# Nanobody substitutions against a Succinivibrio STAS-like protein

The target is a STAS-like domain-containing protein from Succinivibrio sp.

Target sequence: MAHVIKTVVLPDGALASRKNAIPYRQEILQILSENSDGLVNIDLKGVKTISGSFADECIGVLVMQIGFENLIKRIKLINGSQNVVRSIADAINIRKLEMSSQI

Starting nanobody binder, numbered sequentially: QVQLVESGGGSVQAGGSLRLSCAASGYNISLYIMAWFRQAPGKGDERVAVINGYDGSTNYADSVKGRFTISQDNAKNTVYLQMNSLKPEDTALYYCASKFLLLPDGEYNNWGQGTQVTVSS

The predicted pose of the binder on its target:
Amino acid sequence: MAHVIKTVVLPDGALASRKNAIPYRQEILQILSENSDGLVNIDLKGVKTISGSFADECIGVLVMQIGFENLIKRIKLINGSQNVVRSIADAINIRKLEMSSQI
Amino acid sequence: QVQLVESGGGSVQAGGSLRLSCAASGYNISLYIMAWFRQAPGKGDERVAVINGYDGSTNYADSVKGRFTISQDNAKNTVYLQMNSLKPEDTALYYCASKFLLLPDGEYNNWGQGTQVTVSS
């Protein structure tokens, strides 16, 4: 049913800069705005490490912008190591908790 | 950091019941698919029960449907497997696993060590 629209490839190496994360988040949002359904894959193959701040700015902030339900419908993480996936999951959780506490 | 710890295994006579627990630490199970697997002697691994930590939906292997119930307690960050009407064929090492919701199907990212269940006739 769900098909992949596009794949966004994150940079190789150690991702630490919140500033450098912003263009990737903007690319993801643009793809989602141009397509009403389907999946965006985020390819983590080259990512060796990712800081909490990069993970939050790139992906965690999407919780606030599109909501957690849309995030799990529209985004898939591929080729990530356990550490990298965990860092991204933690960033998403923090933002999800922030959204819930605003009720 | 991230850990899954099973408990509640043991020996029981056929027809009996056991409740297994899988306590998660280092992460919030509500963002994960949680599953119970079993490894019986001379057989491959079988995924017996699955619960989506976010929406609570469940799925069961045909071999256990109607007898086993998976549930979760988010306050304790723990998943349970209630096993009723146990048969000798249910004898296995039972272990839990988790998959972050955004990972592809079948790509479990954390695994427990397991707890032994033995059902005697």

All structures and binding outcomes here are computed predictions, not measurements.

## Tyr32→Asp + Leu101→Trp

Q: After Tyr32→Asp + Leu101→Trp, does the binder grip the target more or less avidly?

A: Less avidly, the prediction suggests. In the starting design, CDR1's Tyr32 grazes target Ala89, while CDR3's Leu101 packs against target Phe68 and Ile72, its backbone hydrogen-bonding to target Lys76. The mutant has no reliable pose. Either a charge near nonpolar surface or the bulky indole could be responsible.

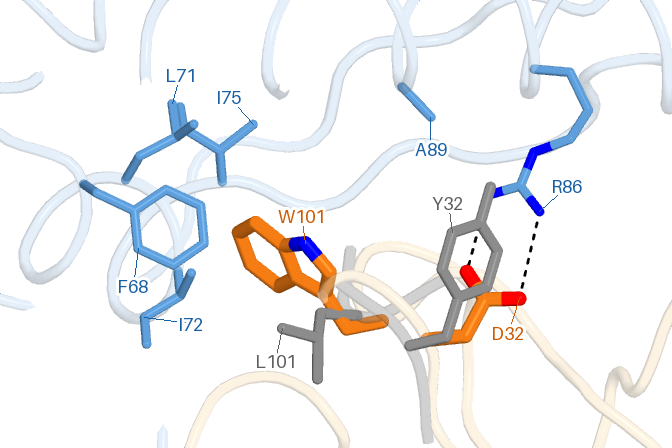
Tyr32→Asp + Leu101→Trp near target Phe68, Ile72 and Ala89, with old side chains gray, new ones orange and target residues blue. The close-ups each come from a single predicted structure, whose polar contacts are dashed; the discussion ignores those that don't recur across predictions.

## Leu31→Met + Phe100→Ser

Q: Is Leu31→Met + Phe100→Ser worth pursuing?

A: No, it is predicted to bind worse. Binder Leu31 rests on target Phe68, Asn93 and Lys96, and binder Phe100 covers target Leu77, Val85, Ala89 and Ile92. The mutant's placement is uncertain. Small, polar serine probably leaves that hydrophobic patch uncovered, though methionine may contribute too.

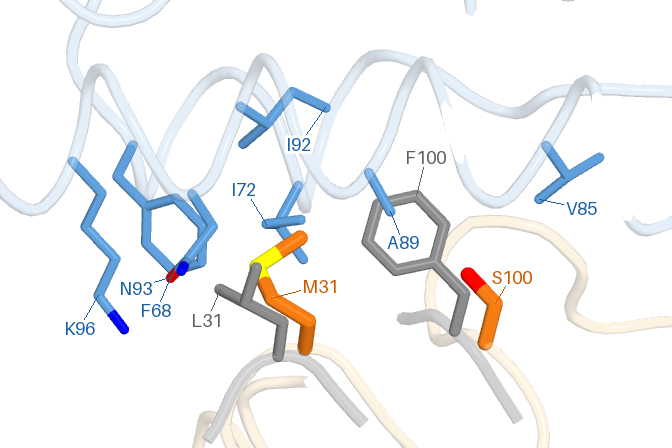
Leu31→Met + Phe100→Ser near target Phe68, Val85, Ala89 and Ile92.

## Leu102→Arg

Q: Is the Leu102→Arg mutant a stronger binder than the working design?

A: No, it is predicted to be far weaker, with no dependable pose. CDR3's Leu102 nestles among target Leu71, Ile72, Ile75 and Leu77, and pairs backbone to backbone with Leu77, on a target strand. Arginine would bring a long, charged side chain into oily surroundings, a likely reason for the loss.

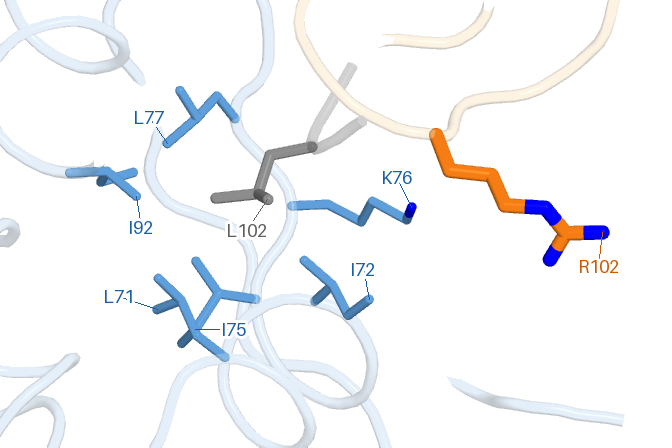
Leu102→Arg, overlaid on the earlier design's pose, near target Leu71, Ile72, Ile75 and Leu77.

## Asn28→Phe + Leu102→Phe

Q: Would you expect Asn28→Phe + Leu102→Phe to loosen the binder's hold?

A: Yes, the modelled hold loosens, and the pose is unresolved. CDR1's Asn28 only brushes target Asn93, whereas binder Leu102 is closely surrounded. Phenylalanine keeps position 102 hydrophobic, but its flat ring may fit poorly; the substitution at 28 cannot be excluded.

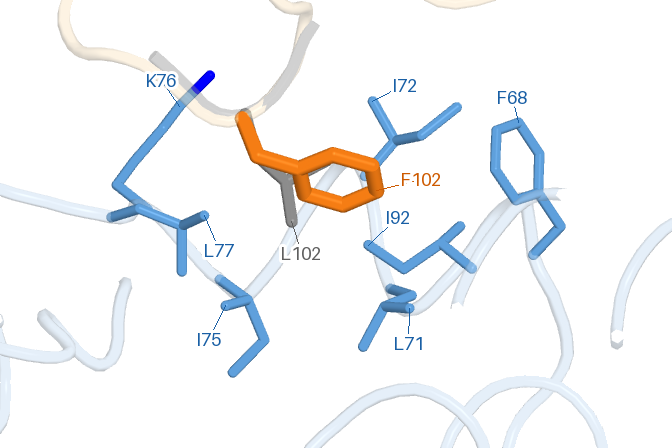
Leu102→Phe near target Leu71, Ile72, Ile75 and Leu77.

## Asn28→Thr + Ser30→Phe

Q: Does Asn28→Thr + Ser30→Phe bring about stronger binding?

A: No, predicted binding roughly matches the working design, which stays unchanged. Binder Thr28 skims target Asn93, as asparagine did. Binder Ser30 has no consistent contact, and phenylalanine there just reaches target Asn93 and Lys96, while binder Leu31 loses its packing on Lys96. These small shifts may cancel.

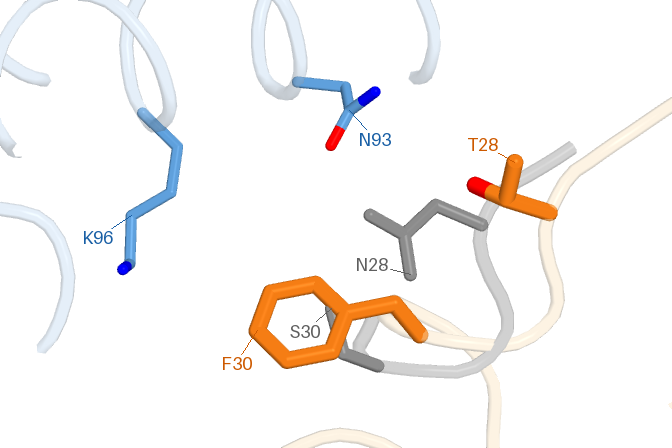
Asn28→Thr + Ser30→Phe near target Asn93 and Lys96.

## Leu102→Val + Leu103→Ile

Q: After Leu102→Val + Leu103→Ile, is binding more or less avid?

A: Less avid, by the prediction, and no pose is convincing. Binder Leu102 occupies the hydrophobic pocket, and neighbouring Leu103 lies against target Val85. Both replacements are nonpolar but branch closer to the backbone, and valine is shorter, so shape may matter as well as hydrophobicity.

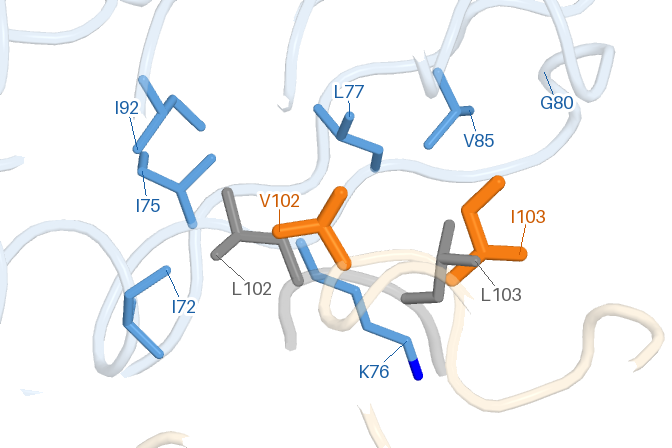
Leu102→Val + Leu103→Ile near target Ile72, Leu77 and Val85.

## Asn28→His + Leu102→Val

Q: Is Asn28→His + Leu102→Val worth taking further?

A: No, its computed binding is worse, with no trustworthy placement. Binder Asn28 is peripheral, hardly meeting target Asn93. Valine at 102 has now lost ground with different partners, suggesting that it falls short of target Leu71 and Ile72, although neither mutant isolates it.

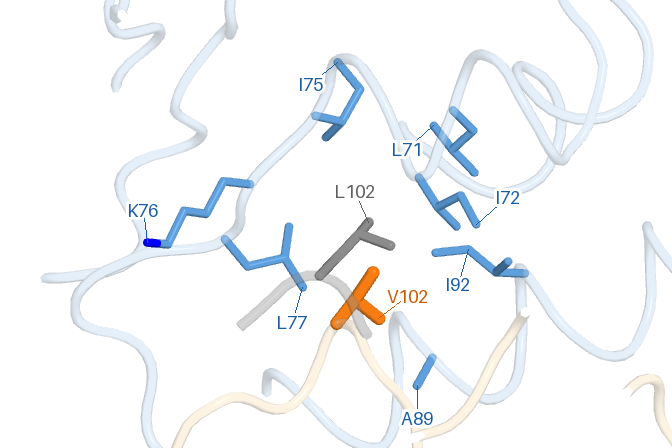
Leu102→Val near target Leu71, Ile72, Ile75 and Leu77.

## Tyr54→Phe + Leu102→Ser

Q: Does Tyr54→Phe + Leu102→Ser make a stronger binder than the working design?

A: No, a far weaker one is predicted, without a settled pose. CDR2's Tyr54 packs against target Phe68, Glu69, Ile72 and Lys96 and hydrogen-bonds to Glu69. Phenylalanine lacks its hydroxyl, but the larger cost is plausibly serine leaving the binder's Leu102 pocket on the target unfilled.

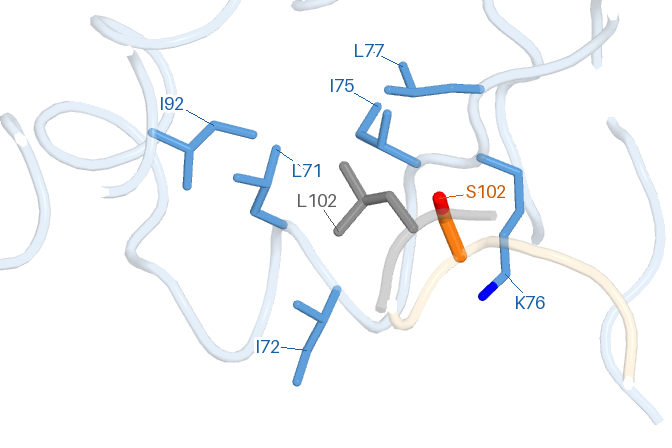
Leu102→Ser, overlaid on the earlier design's pose, near target Leu71, Ile72 and Leu77.

## Leu31→Gln + Tyr54→Lys

Q: Would you expect Leu31→Gln + Tyr54→Lys to loosen the hold?

A: Yes, it is predicted to loosen, and the pose becomes uncertain. Binder Leu31 and Tyr54 both lean on target Phe68, which polar replacements probably cover less well. The new lysine might pair with target Glu69, but would also approach positively charged target Lys96.

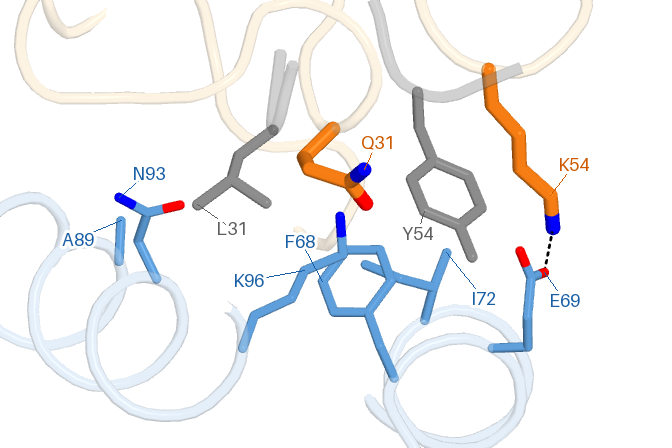
Leu31→Gln + Tyr54→Lys near target Phe68, Glu69 and Lys96.

## Ser30→Tyr + Asn52→Ser

Q: Does Ser30→Tyr + Asn52→Ser strengthen binding?

A: Yes, stronger binding is predicted, and this mutant becomes the working design. Binder Tyr30 lightly touches target Asn93 and Lys96, which serine did not; CDR2 position 52 has no steady contact before or after.

Binder Leu31 trades target Lys96 for Ile92, binder Tyr32 settles onto target Ala89, and binder Tyr54 loses its packing and hydrogen bond with target Glu69. Better nonpolar packing by CDR1 may explain the gain, but neither substitution can claim it alone.

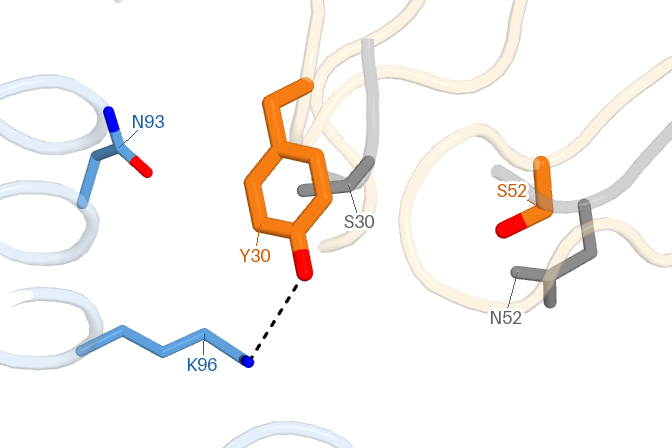
Ser30→Tyr + Asn52→Ser with target Asn93 and Lys96.

## Tyr54→His + Lys99→Gly

Q: After Tyr54→His + Lys99→Gly, does the binder hold on more or less avidly?

A: More avidly, the prediction says, so both substitutions join the working design. Binder Tyr54 packs on target Phe68 and Ile72, while the smaller histidine here keeps only Phe68. CDR3 position 99 has no regular target contact as lysine or glycine, and binder Leu103 loses packing against target Leu77. The contacts do not explain the gain; glycine might let the loop settle more comfortably.

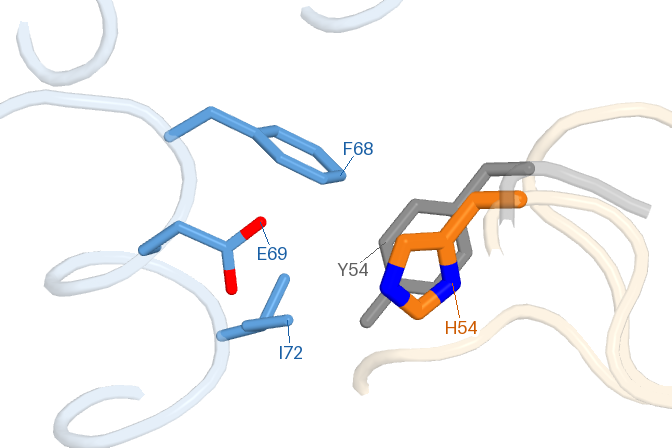
Tyr54→His near target Phe68, Glu69 and Ile72.

## Leu102→Tyr + Asn109→Tyr

Q: Is Leu102→Tyr + Asn109→Tyr worth pursuing?

A: No, it is expected to bind far worse, and no credible pose emerges. Binder Leu102 sits against target Leu71, Ile72 and Leu77, while CDR3's Asn109 makes a backbone hydrogen bond to target Gln82. Tyrosine at 102 probably crowds the pocket and buries a hydroxyl; the ring at 109 may add to the cost.

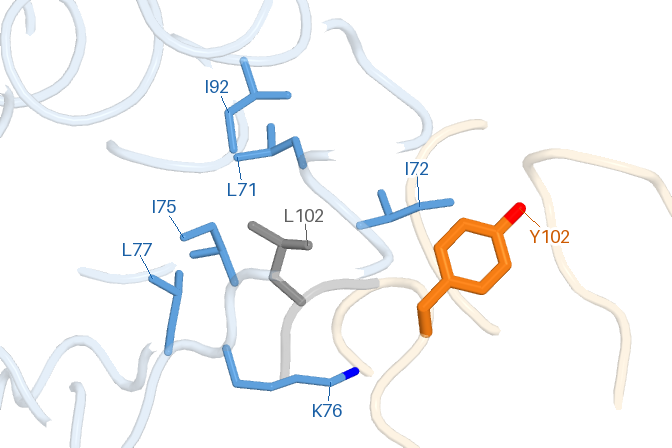
Leu102→Tyr, overlaid on the earlier design's pose, near target Leu71, Ile72 and Leu77.

## Asn109→Gln

Q: Is the Asn109→Gln mutant a stronger binder than the working design?

A: Yes, it is predicted to be stronger and is carried forward. Binder Gln109 keeps the backbone hydrogen bond to target Gln82, adds a hydrogen bond to the backbone of target Gly80, and packs against target Gln82 and Val85. One extra methylene apparently lets the same amide reach the target's loop while covering the adjoining helix.

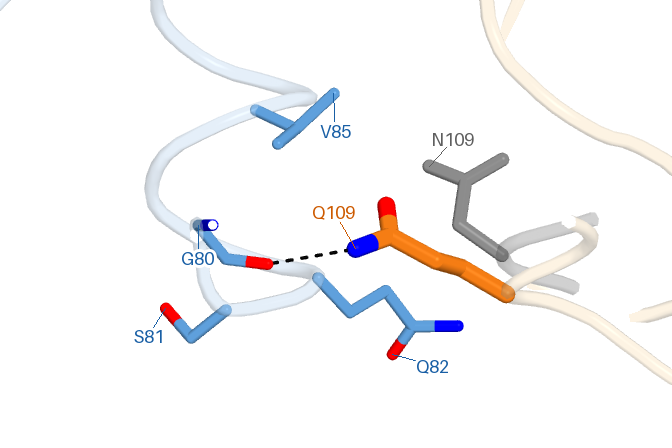
Asn109→Gln near target Gly80, Ser81, Gln82 and Val85.

## Phe100→Tyr + Leu102→Phe

Q: Would you expect Phe100→Tyr + Leu102→Phe to loosen the hold?

A: Yes, the modelled hold loosens greatly. Binder Tyr100 keeps target Val85 and Ala89 but gives up Leu77 and Ile92. Binder Phe102 retains target Leu71, Leu77 and the backbone pairing, exchanging Ile72 for Ile92.

Binder Leu101 gains a backbone hydrogen bond to target Lys76, and binder Leu103 regains target Leu77. However, binder Val2 leaves target Arg86, binder Tyr32 leaves target Ala89, and the working design's salt bridge from binder Asp105 to target Lys76 breaks. The larger side chains seem to unseat the surrounding interface.

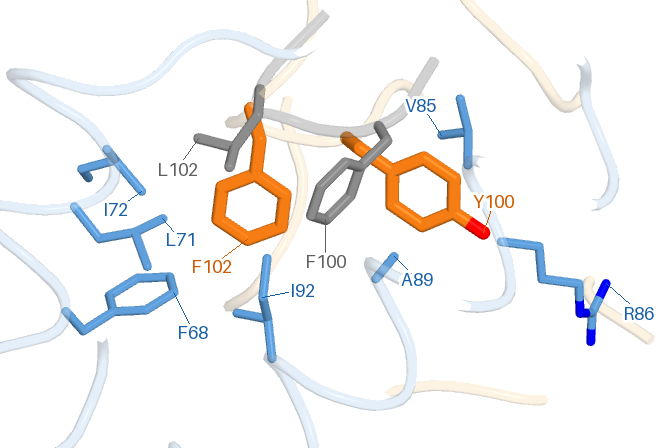
Phe100→Tyr + Leu102→Phe near target Leu71, Val85, Ala89 and Ile92.

## Tyr30→Phe + Asp105→Pro

Q: Does Tyr30→Phe + Asp105→Pro bring about stronger binding?

A: No, computed binding weakens. Binder Tyr30 packs on target Lys96 in the working design, and phenylalanine does likewise. Proline at CDR3 position 105 loses the salt bridge to target Lys76 and makes no lasting contact. That makes it the likelier cause, though it is not tested alone.

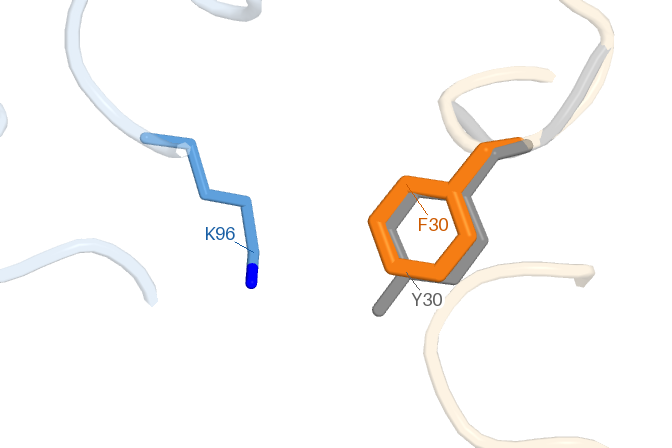
Tyr30→Phe beside target Lys96.

## Phe100→Tyr + Pro104→Val

Q: After Phe100→Tyr + Pro104→Val, is binding more or less avid?

A: Far less avid, according to the prediction, with no reliable pose. Binder Phe100 covers nonpolar surface around target Leu77 and Ile92, where a hydroxyl again seems unwelcome. Binder Pro104 only skims target Lys76, Leu77 and Ile78, but valine could remove rigidity that CDR3 needs.

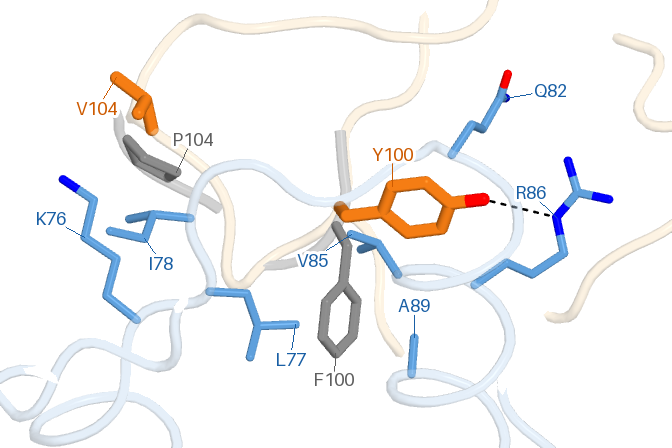
Phe100→Tyr + Pro104→Val near target Lys76, Leu77, Val85 and Ala89.

## Tyr30→Phe + Leu102→Arg

Q: Is Tyr30→Phe + Leu102→Arg worth taking further?

A: No, predicted binding is far worse and the placement unclear. Phenylalanine at binder position 30 has already preserved the contact with target Lys96, whereas arginine at 102 was very costly by itself. Charge among target Leu71, Ile72 and Leu77 is the probable cause.

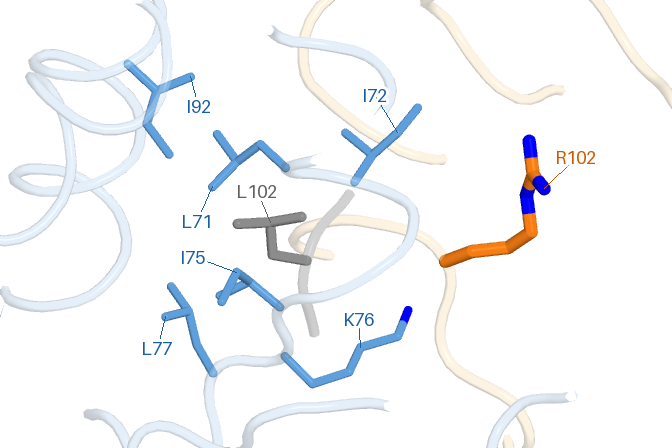
Leu102→Arg, overlaid on the earlier design's pose, near target Leu71, Ile72 and Leu77.

## Tyr30→Gln + Tyr32→His

Q: Is Tyr30→Gln + Tyr32→His a stronger binder than the working design?

A: No, it is modelled as far weaker. The binder's tyrosines pack on target Lys96 and Ala89 respectively, and neither replacement keeps a steady contact. Also lost are binder Val2's packing on target Arg86, binder Asp105's salt bridge and binder Gln109's bond to target Gly80. The large CDR1 rings may help brace the whole interface.

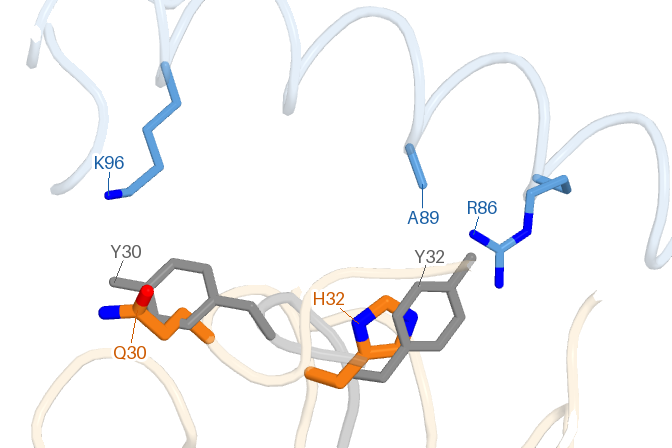
Tyr30→Gln + Tyr32→His near target Arg86, Ala89 and Lys96.

## Tyr30→Glu

Q: Would you expect Tyr30→Glu to loosen the binder's hold?

A: Yes, it loosens in the prediction. Despite its opposite charge, binder Glu30 only grazes target Lys96, where tyrosine packed. Binder Tyr32 loses target Ala89, and the Asp105 salt bridge and Gln109 bond to target Gly80 disappear. A ring against the lysine seems more useful here than an acid.

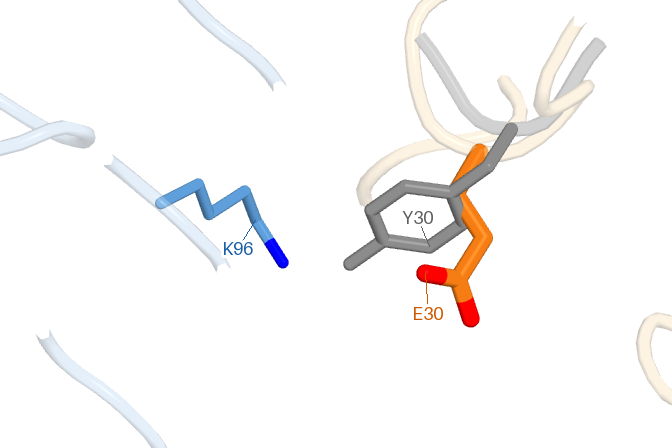
Tyr30→Glu beside target Lys96.

## What this target wants

The best design carries Ser30→Tyr + Asn52→Ser + Tyr54→His + Lys99→Gly + Asn109→Gln. It is predicted to bind far better than the start, with a confidently modelled interface.

Final sequence: QVQLVESGGGSVQAGGSLRLSCAASGYNIYLYIMAWFRQAPGKGDERVAVISGHDGSTNYADSVKGRFTISQDNAKNTVYLQMNSLKPEDTALYYCASGFLLLPDGEYQNWGQGTQVTVSS

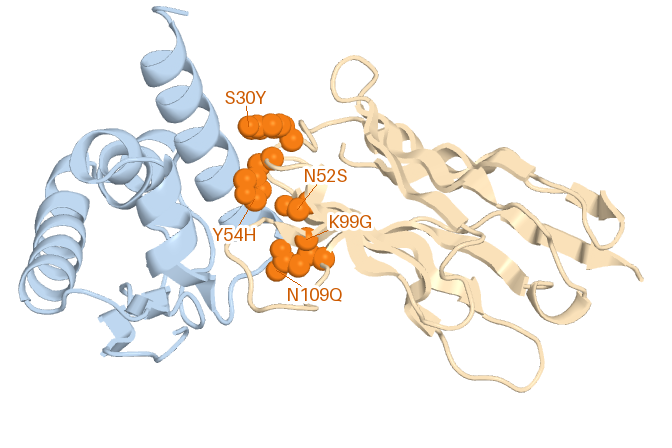
The final complex, with the target pale blue, the binder pale orange and side chains that differ from the start as orange spheres.

The predictions favor a closely fitted hydrophobic core from CDR3: binder Leu102 against target Leu71, Ile72 and Leu77, paired with Leu77's backbone, and binder Phe100 over target Leu77, Val85, Ala89 and Ile92. Every mutant altering either position fares worse, although only Leu102→Arg is tested alone. Binder Leu101 and Leu103 extend this core.

Around it, they favor binder Leu31 and His54 against target Phe68, and tyrosines at binder positions 30 and 32 against target Lys96 and Ala89. Polar contacts belong at the rim, with binder Asp105 meeting target Lys76 and binder Gln109 reaching target Gly80 and Gln82.

They argue against charge, hydroxyls or changes of size at binder positions 100 and 102, against replacing the CDR1 tyrosines with smaller polar residues, and against giving up the salt bridge.